User: A tyrosine on this target, a PIN family toxin component from a Chloroflexota bacterium, meets side chains from two helices of my minibinder. What does the surface around it want?

Target: MTKFVTAVFDTNILVRLRLAKSKAIRKLWDALLAGEFELITSESILAELDRVLHYPRIFDSNRLSDESVAEFIDTLRRKAVLIEELYEVWRVDEDETDNMFLAAALETYADYLVSEDKHLRAIKYYHGVQIVGLAQFQKEIGL

Starting binder: MESEEELKRLLEVFKSLDFEGRRGSIYNIVLLIVKAGHSPEEYLKYFNPEQQEVYKFYYEKLKKKKEEMQ

Modelled complex:
């Protein structure tokens, strides 16, 4: 059932997956690897993730390496549905990155956009996309 | 040079992928078929029987979502 659920994750969620600091996040990662849902992403989203993982507060504090970041991003390329098109979504104010995630979800008819961003969360539902936080998404896929 | 050319490109990439990559690629192929309004039967020949089950399931799901968004 849940293995056909589709979701776009924002950058913060993807960073959490790389850092794997909680049991809930590690279970979510295992679910992705097992194909229990479909992650949808794009090269633009992965490029932002690469950039954010190299911020000193994240990179140095978690003792990341260029190799470990590249390996993680390559894993996402292999395990996710990689799209090339993005919509401009004018309802999400001022944050191009947030527009990129909603655009990806709209282009792919995704079931969910998973984000803790308050601006995205305030939309709640937009053209067939449910915008939910991490805890709600995990509940929806039976974690 | 739109959906048909991109679809041909995706089918070529599909041939080179392992099983897990091919499943995700089926979604992307079906997405383009639904958006372009192509006949899903036209592309069945690119998939083995097991892959065709995934293909048909994604097609029905995405076709329904497209209709709901209109």
């Amino acid at each position: 059932m849940t293995k056909f659920v589709t979701a776009v994750f924002d950058t913060n969620i993807l960073v959490r997956l790389r850092l794997a600091k909680s049991k809930a996040i590690r279970k979510l990662w295992d679910a992705l690897l097992a194909g229990e849902f479909e992650l949808i992403t794009s090269e633009s989203i992965l490029a932002e993730l690469d950039r954010v993982l190299h911020y000193p507060r994240i990179f140095d504090s978690n003792r990341l390496s260029d190799e470990s970041v590249a390996e993680f991003i390559d894993t996402l390329r292999r395990k996710a549905v990689l799209i090339e098109e993005l919509y401009e979504v004018w309802r999400v104010d001022e944050d191009e990155t947030d527009n990129m995630f909603l655009a990806a979800a709209l282009e792919t008819y995704a079931d969910y956009l998973v984000s803790e961003d308050k601006h995205l969360r305030a939309i709640k539902y937009y053209h067939g996309v449910q915008i939910v936080g991490l805890a709600q998404f995990q509940k929806e896929i039976g974690l | 040079m739109e959906s048909e050319e991109e679809l041909k490109r995706l089918l070529e990439v599909f041939k080179s992928l392992d099983f897990e990559g091919r499943r995700g690629s089926i979604y992307n192929i079906v997405l383009l078929i639904v958006k372009a309004g192509h006949s899903p039967e036209e592309y069945l020949k690119y998939f083995n029987p097991e892959q065709q089950e995934v293909y048909k399931f994604y097609y029905e799901k995405l076709k329904k979502k497209k209709e709901e968004m209109q």

Expert: That tyrosine is target Y109, and binder L31, K35, L62, K65, K66 and M69 all lie against it. Every structure and binding outcome here comes from computation, not experiment.

User: The first mutant is V34D/F57I/K61Y. Binder V34 grazes target Y109, F57 rests on target F4, and K61 bonds to target F4's backbone and D111.

Expert: It is predicted to bind worse, so the start remains the working design. No reliable pose emerges, but losing an aromatic contact and a salt bridge could contribute.

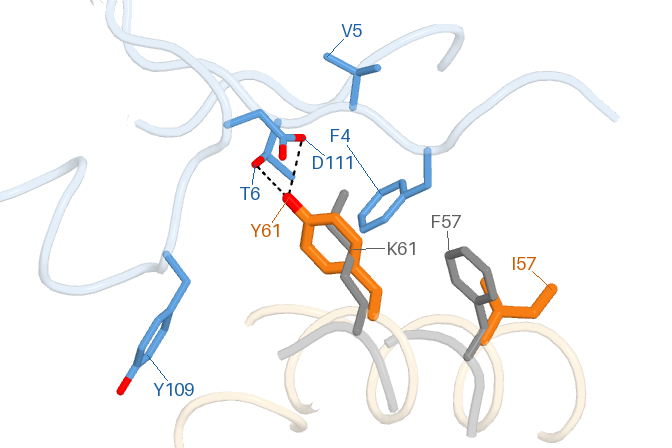
K61Y and F57I near target F4 and D111, with old side chains gray, new ones orange and target residues blue. These views use one predicted model apiece and draw its polar contacts as dashes; the text counts only contacts that most of the models share.

User: What about G21N/G24L/L31S/F57I? G21 has no stable contact, G24 brushes target V81, L31 sits on target T108 and Y109, and F57 on target F4.

Expert: Predicted binding is worse, and the placement is uncertain. Shrinking L31 and F57 may remove useful hydrophobic packing.

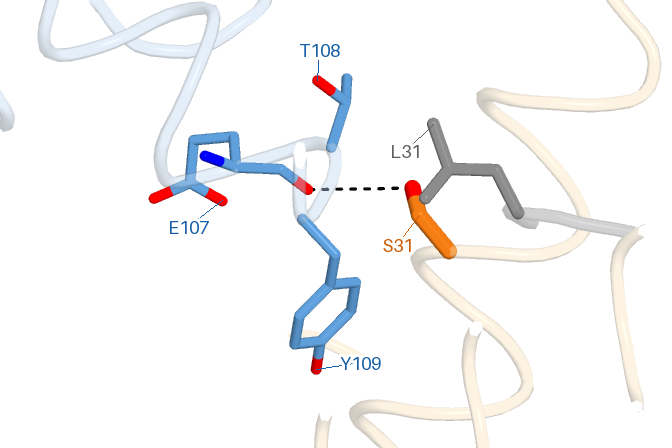
L31S beside target T108 and Y109.

User: And K65D alone? The lysine lies on target Y109, pairs with target D111 and hydrogen-bonds to target G128's backbone.

Expert: This mutant is predicted to bind far worse, with no dependable pose. Aspartate probably repels target D111, and it cannot donate that hydrogen bond.

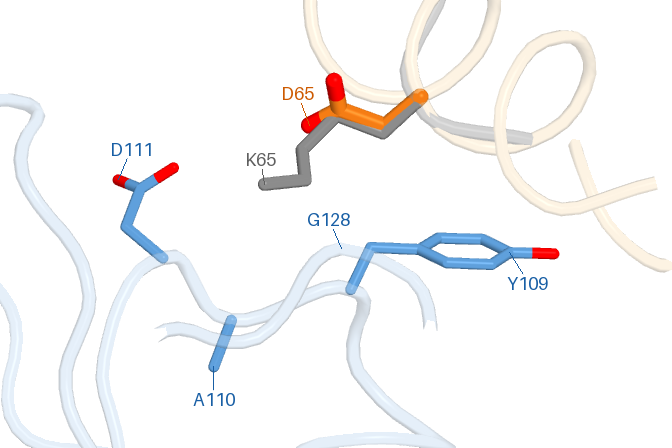
K65D laid onto the earlier pose, near target Y109, D111 and G128.

User: Next is N28P/K35F/Y58F. N28 and K35 bond to the target backbone at L82 and E107, K35 also touches target Y109, and Y58 meets target F4 and E38.

Expert: It is predicted to bind worse. Its position is unresolved, but each swap removes a hydrogen-bond donor, and proline may distort helix 2.

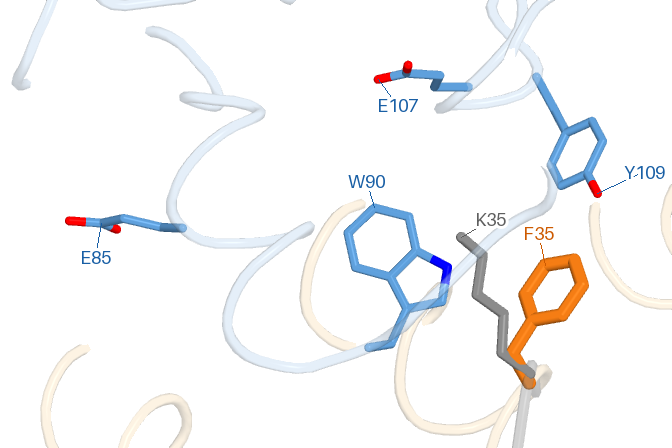
K35F near target E107 and Y109.

User: How does R23A/L31H/Y58W fare? R23 and Y58 both engage target E38, Y58 also touches target F4, and L31 covers target T108 and Y109.

Expert: The prediction is worse binding, without a convincing pose. The lost salt bridge or either reshaped packing side chain could be responsible.

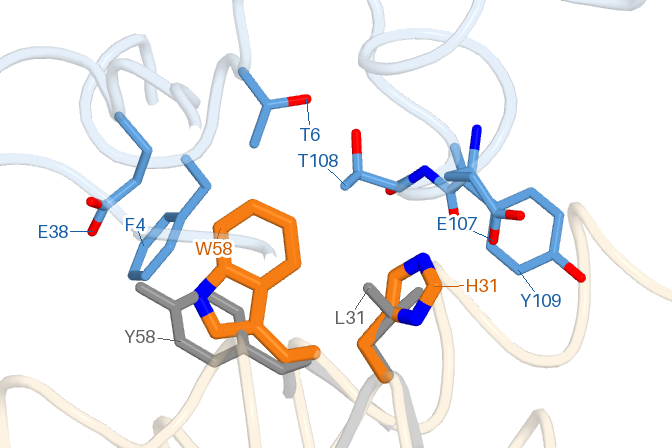
Y58W and L31H laid onto the earlier pose, near target F4, E38, T108 and Y109.

User: Consider E6R/Y27F/M69R. E6 sits near the like-charged target E84. Y27 touches target I40 and V81 and bonds to target T108's backbone, while M69 touches target Y109 and H127.

Expert: This one is predicted to bind better and becomes the working design. F27 nestles against target T6, I40, V81 and T108. R69 keeps methionine's partners, adds target L106, and bonds to the target backbone at L106 and H127. R6 finds no lasting partner, but the repulsion is gone. Any of the three could help.

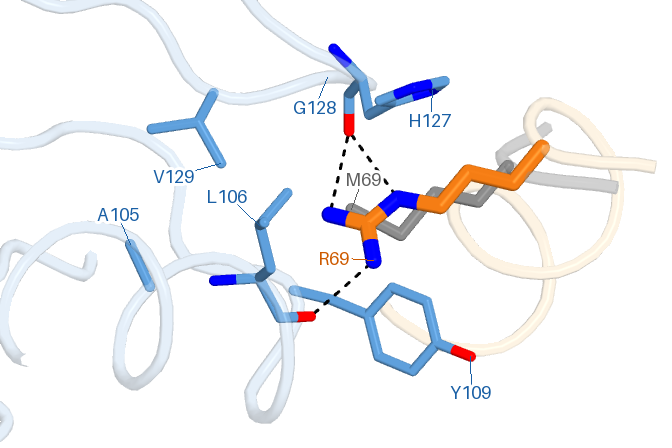
M69R among target L106, Y109 and H127.

User: From there, R9T/K35R/K65R/K66R? R9 now lacks a stable contact. All three lysines touch target Y109, with K35 also bonding to target E107 and K65 to target D111 and G128.

Expert: Binding is predicted to be worse. The salt bridges survive and R65 adds backbone bonds, though R35 leaves target Y109. The contacts do not clearly explain the decline.

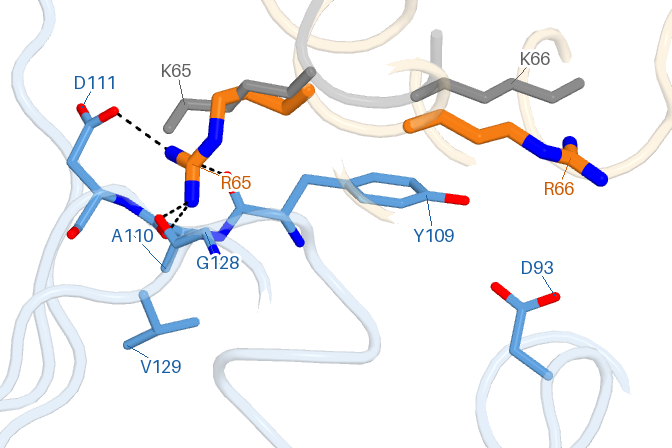
K65R and K66R near target Y109, D111 and G128.

User: What of R9E/R23K/L32A? R9 is unengaged, R23 contacts target F4, G35 and E38, and L32 leans on target L86.

Expert: It is predicted to bind worse. The binder sits differently, with K23 against target W90 and neither E9 nor A32 engaged. Arginine's reach or leucine's packing may help hold the earlier arrangement.

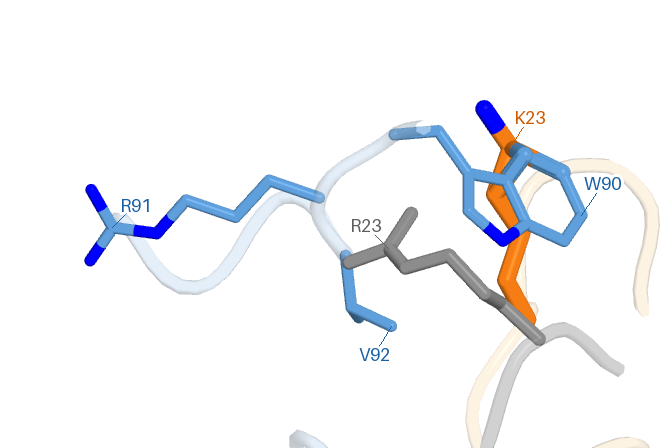
R23K near target W90, with the old binder laid onto the new pose.

User: And Y58R by itself? In the working design, that tyrosine only lies against target F4.

Expert: The swap is predicted to bind better and is carried forward. R58 still touches target F4 and adds a salt bridge to target E38, so its long stem and charged tip probably suit both neighbors.

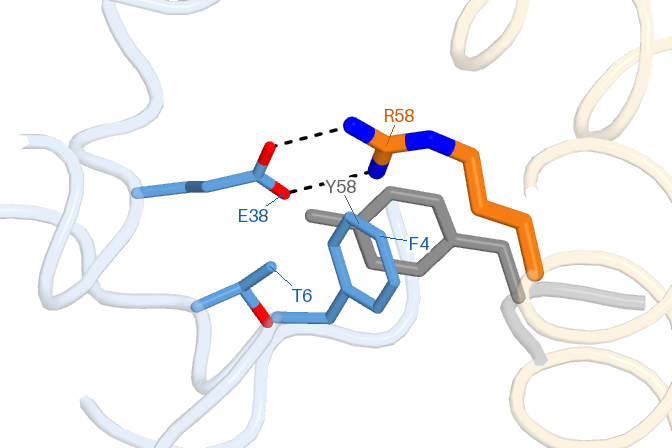
Y58R beside target F4 and E38.

User: What happens with L31F, at the leucine on target T108 and Y109?

Expert: Predicted binding is far worse, and no trustworthy pose forms. Phenylalanine is hydrophobic too, so its bulk or rigid shape is the likely problem.

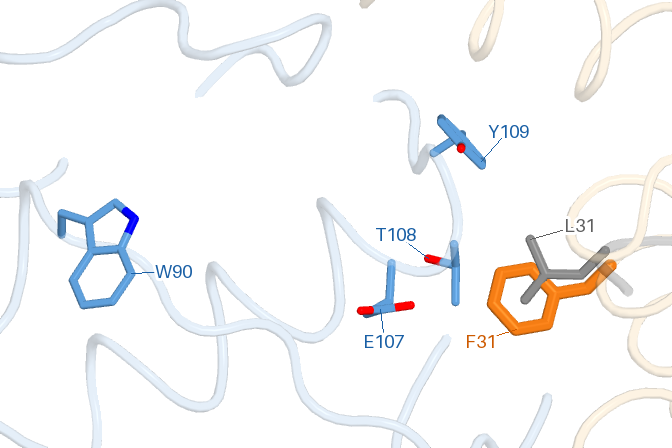
L31F near target E107, T108 and Y109.

User: Take R9S/K66Y/R69H. R9 has no regular partner, K66 touches target Y109, and R69 contacts target L106, Y109 and H127.

Expert: This mutant is predicted to bind far worse. Y66 keeps target Y109 and H69 still bonds to target H127, but the hold on target L106 disappears, perhaps because histidine is shorter. Binder F27 also loses target I40, and binder V54 loses target F4.

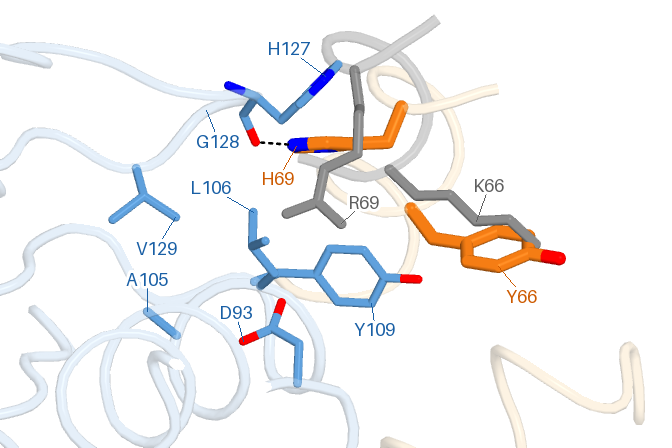
R69H and K66Y near target L106, Y109 and H127.

User: How about M1E/L17K/G24S? M1 and L17 are loop residues without stable contacts, and G24 just reaches target V81.

Expert: It is predicted to bind better, and all three swaps join the working design. S24 hydrogen-bonds to the target backbone at A80 and L82, K17 skims target E84, and E1 stays free. Binder N28 gains contact with target E84, and binder E20 gains packing against target K79. Serine's hydroxyl is a plausible cause, though it is not tested alone.

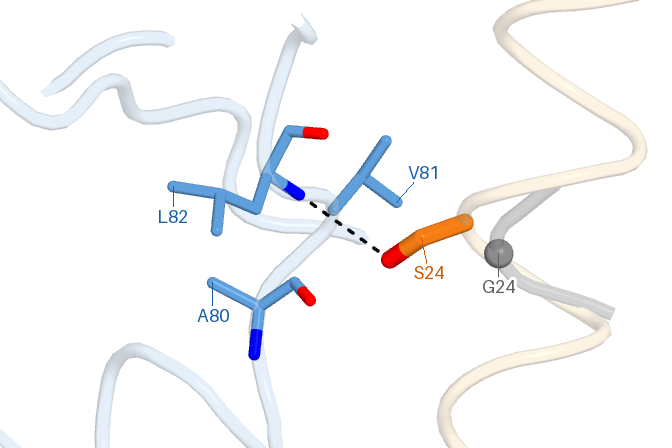
G24S beside target A80, V81 and L82.

User: Then F19A/E20D/R22K/V30A? Only E20 has steady contact, lying against target K79 and forming a salt bridge with it.

Expert: Better binding is predicted, making this the working design. D20 keeps the bridge and rests on target R78, while binder R6 gains target L86. The other swapped residues remain unengaged, so the source of the gain is unclear.

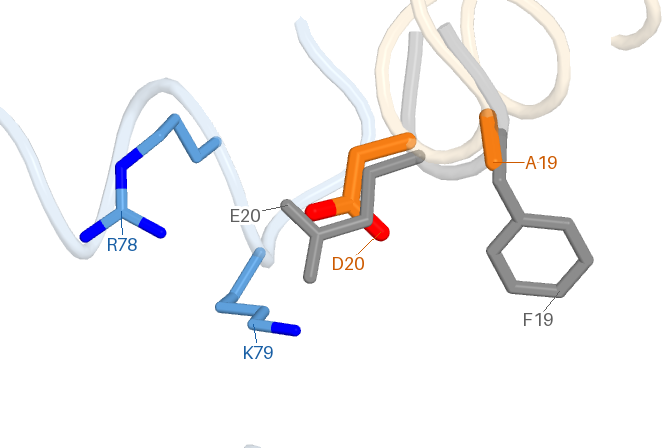
E20D and F19A near target R78 and K79.

User: What about R58E/K61A/L62H/K66R? R58 and K61 both contact target F4 and pair with target E38 and D111 respectively. L62 and K66 touch target Y109.

Expert: It is predicted to bind far worse and cannot be placed reliably. Removing both salt bridges and putting an acid near target E38 probably contribute.

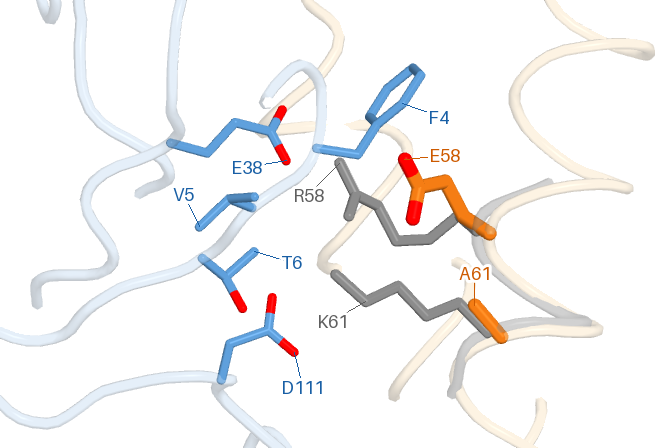
K61A and R58E laid onto the earlier pose, near target F4, E38 and D111.

User: And K61R/L62N/K66M? Again, K61 holds target F4's backbone and D111, while the others touch target Y109.

Expert: The prediction is worse binding. R61 keeps the salt bridge, binder R58 takes over the backbone bond, and N62 and M66 still meet target Y109. However, binder L10 and N28 lose contacts around target I83 and E84, suggesting a less favorable seating.

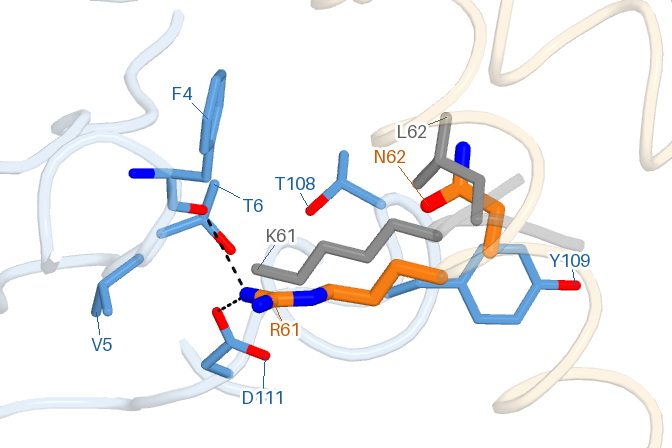
K61R and L62N near target F4, Y109 and D111.

User: What does S39N/Y46N/K66H do? S39 and Y46 lack stable contacts, and K66 rests on target Y109.

Expert: It is predicted to bind about the same, so the working design stays. H66 adds a hydrogen bond to target Y109 while binder R23 loses its bridge to target E38, changes that may cancel.

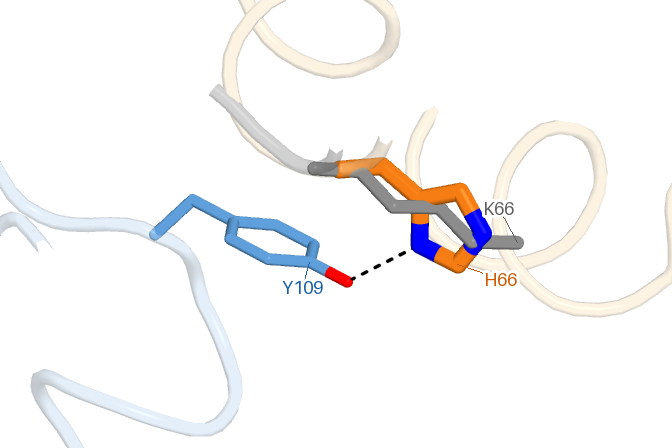
K66H beside target Y109.

User: Which design comes out best, and what does this target want?

Expert: The best carries E6R/Y27F/M69R, Y58R, M1E/L17K/G24S and F19A/E20D/R22K/V30A. It is predicted to bind far better than the start, with a confidently modelled interface.

Final binder: EESEERLKRLLEVFKSKDADGKRSSIFNIALLIVKAGHSPEEYLKYFNPEQQEVYKFRYEKLKKKKEERQ

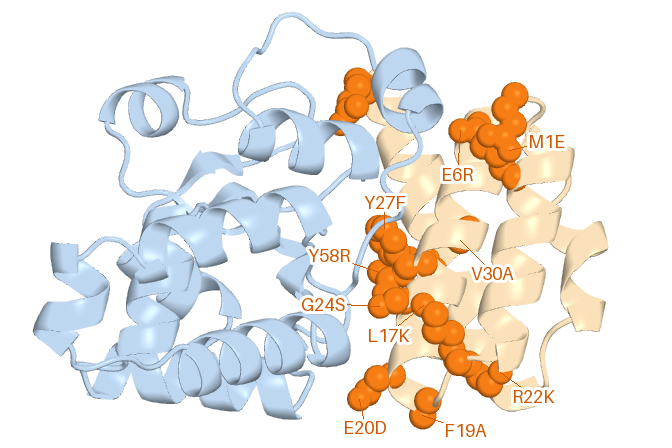
The final complex, with the target pale blue, the binder pale orange and side chains that differ from the start as orange spheres.

On binder helix 4, the predictions favor long, positive side chains: R58 for target F4 and E38, K61 and K65 for target D111, and R69 for the target backbone at L106 and H127. Binder F57 covers target F4, while binder L62 and K66 flank target Y109.

On helix 2, they favor leucine at 31 against target T108 and Y109, and an aromatic ring at 27 over target I40 and V81. Binder S24, N28 and K35 supply hydrogen bonds to the target backbone, and binder D20 and R23 pair with target K79 and E38. Many of these preferences rest on grouped swaps, with only positions 31, 58 and 65 tested singly.

The predictions most clearly disfavor aspartate at 65 and phenylalanine at 31. More tentatively, they argue against removing the positive charges at 58 and 61 or shortening the arginines at 23 and 69.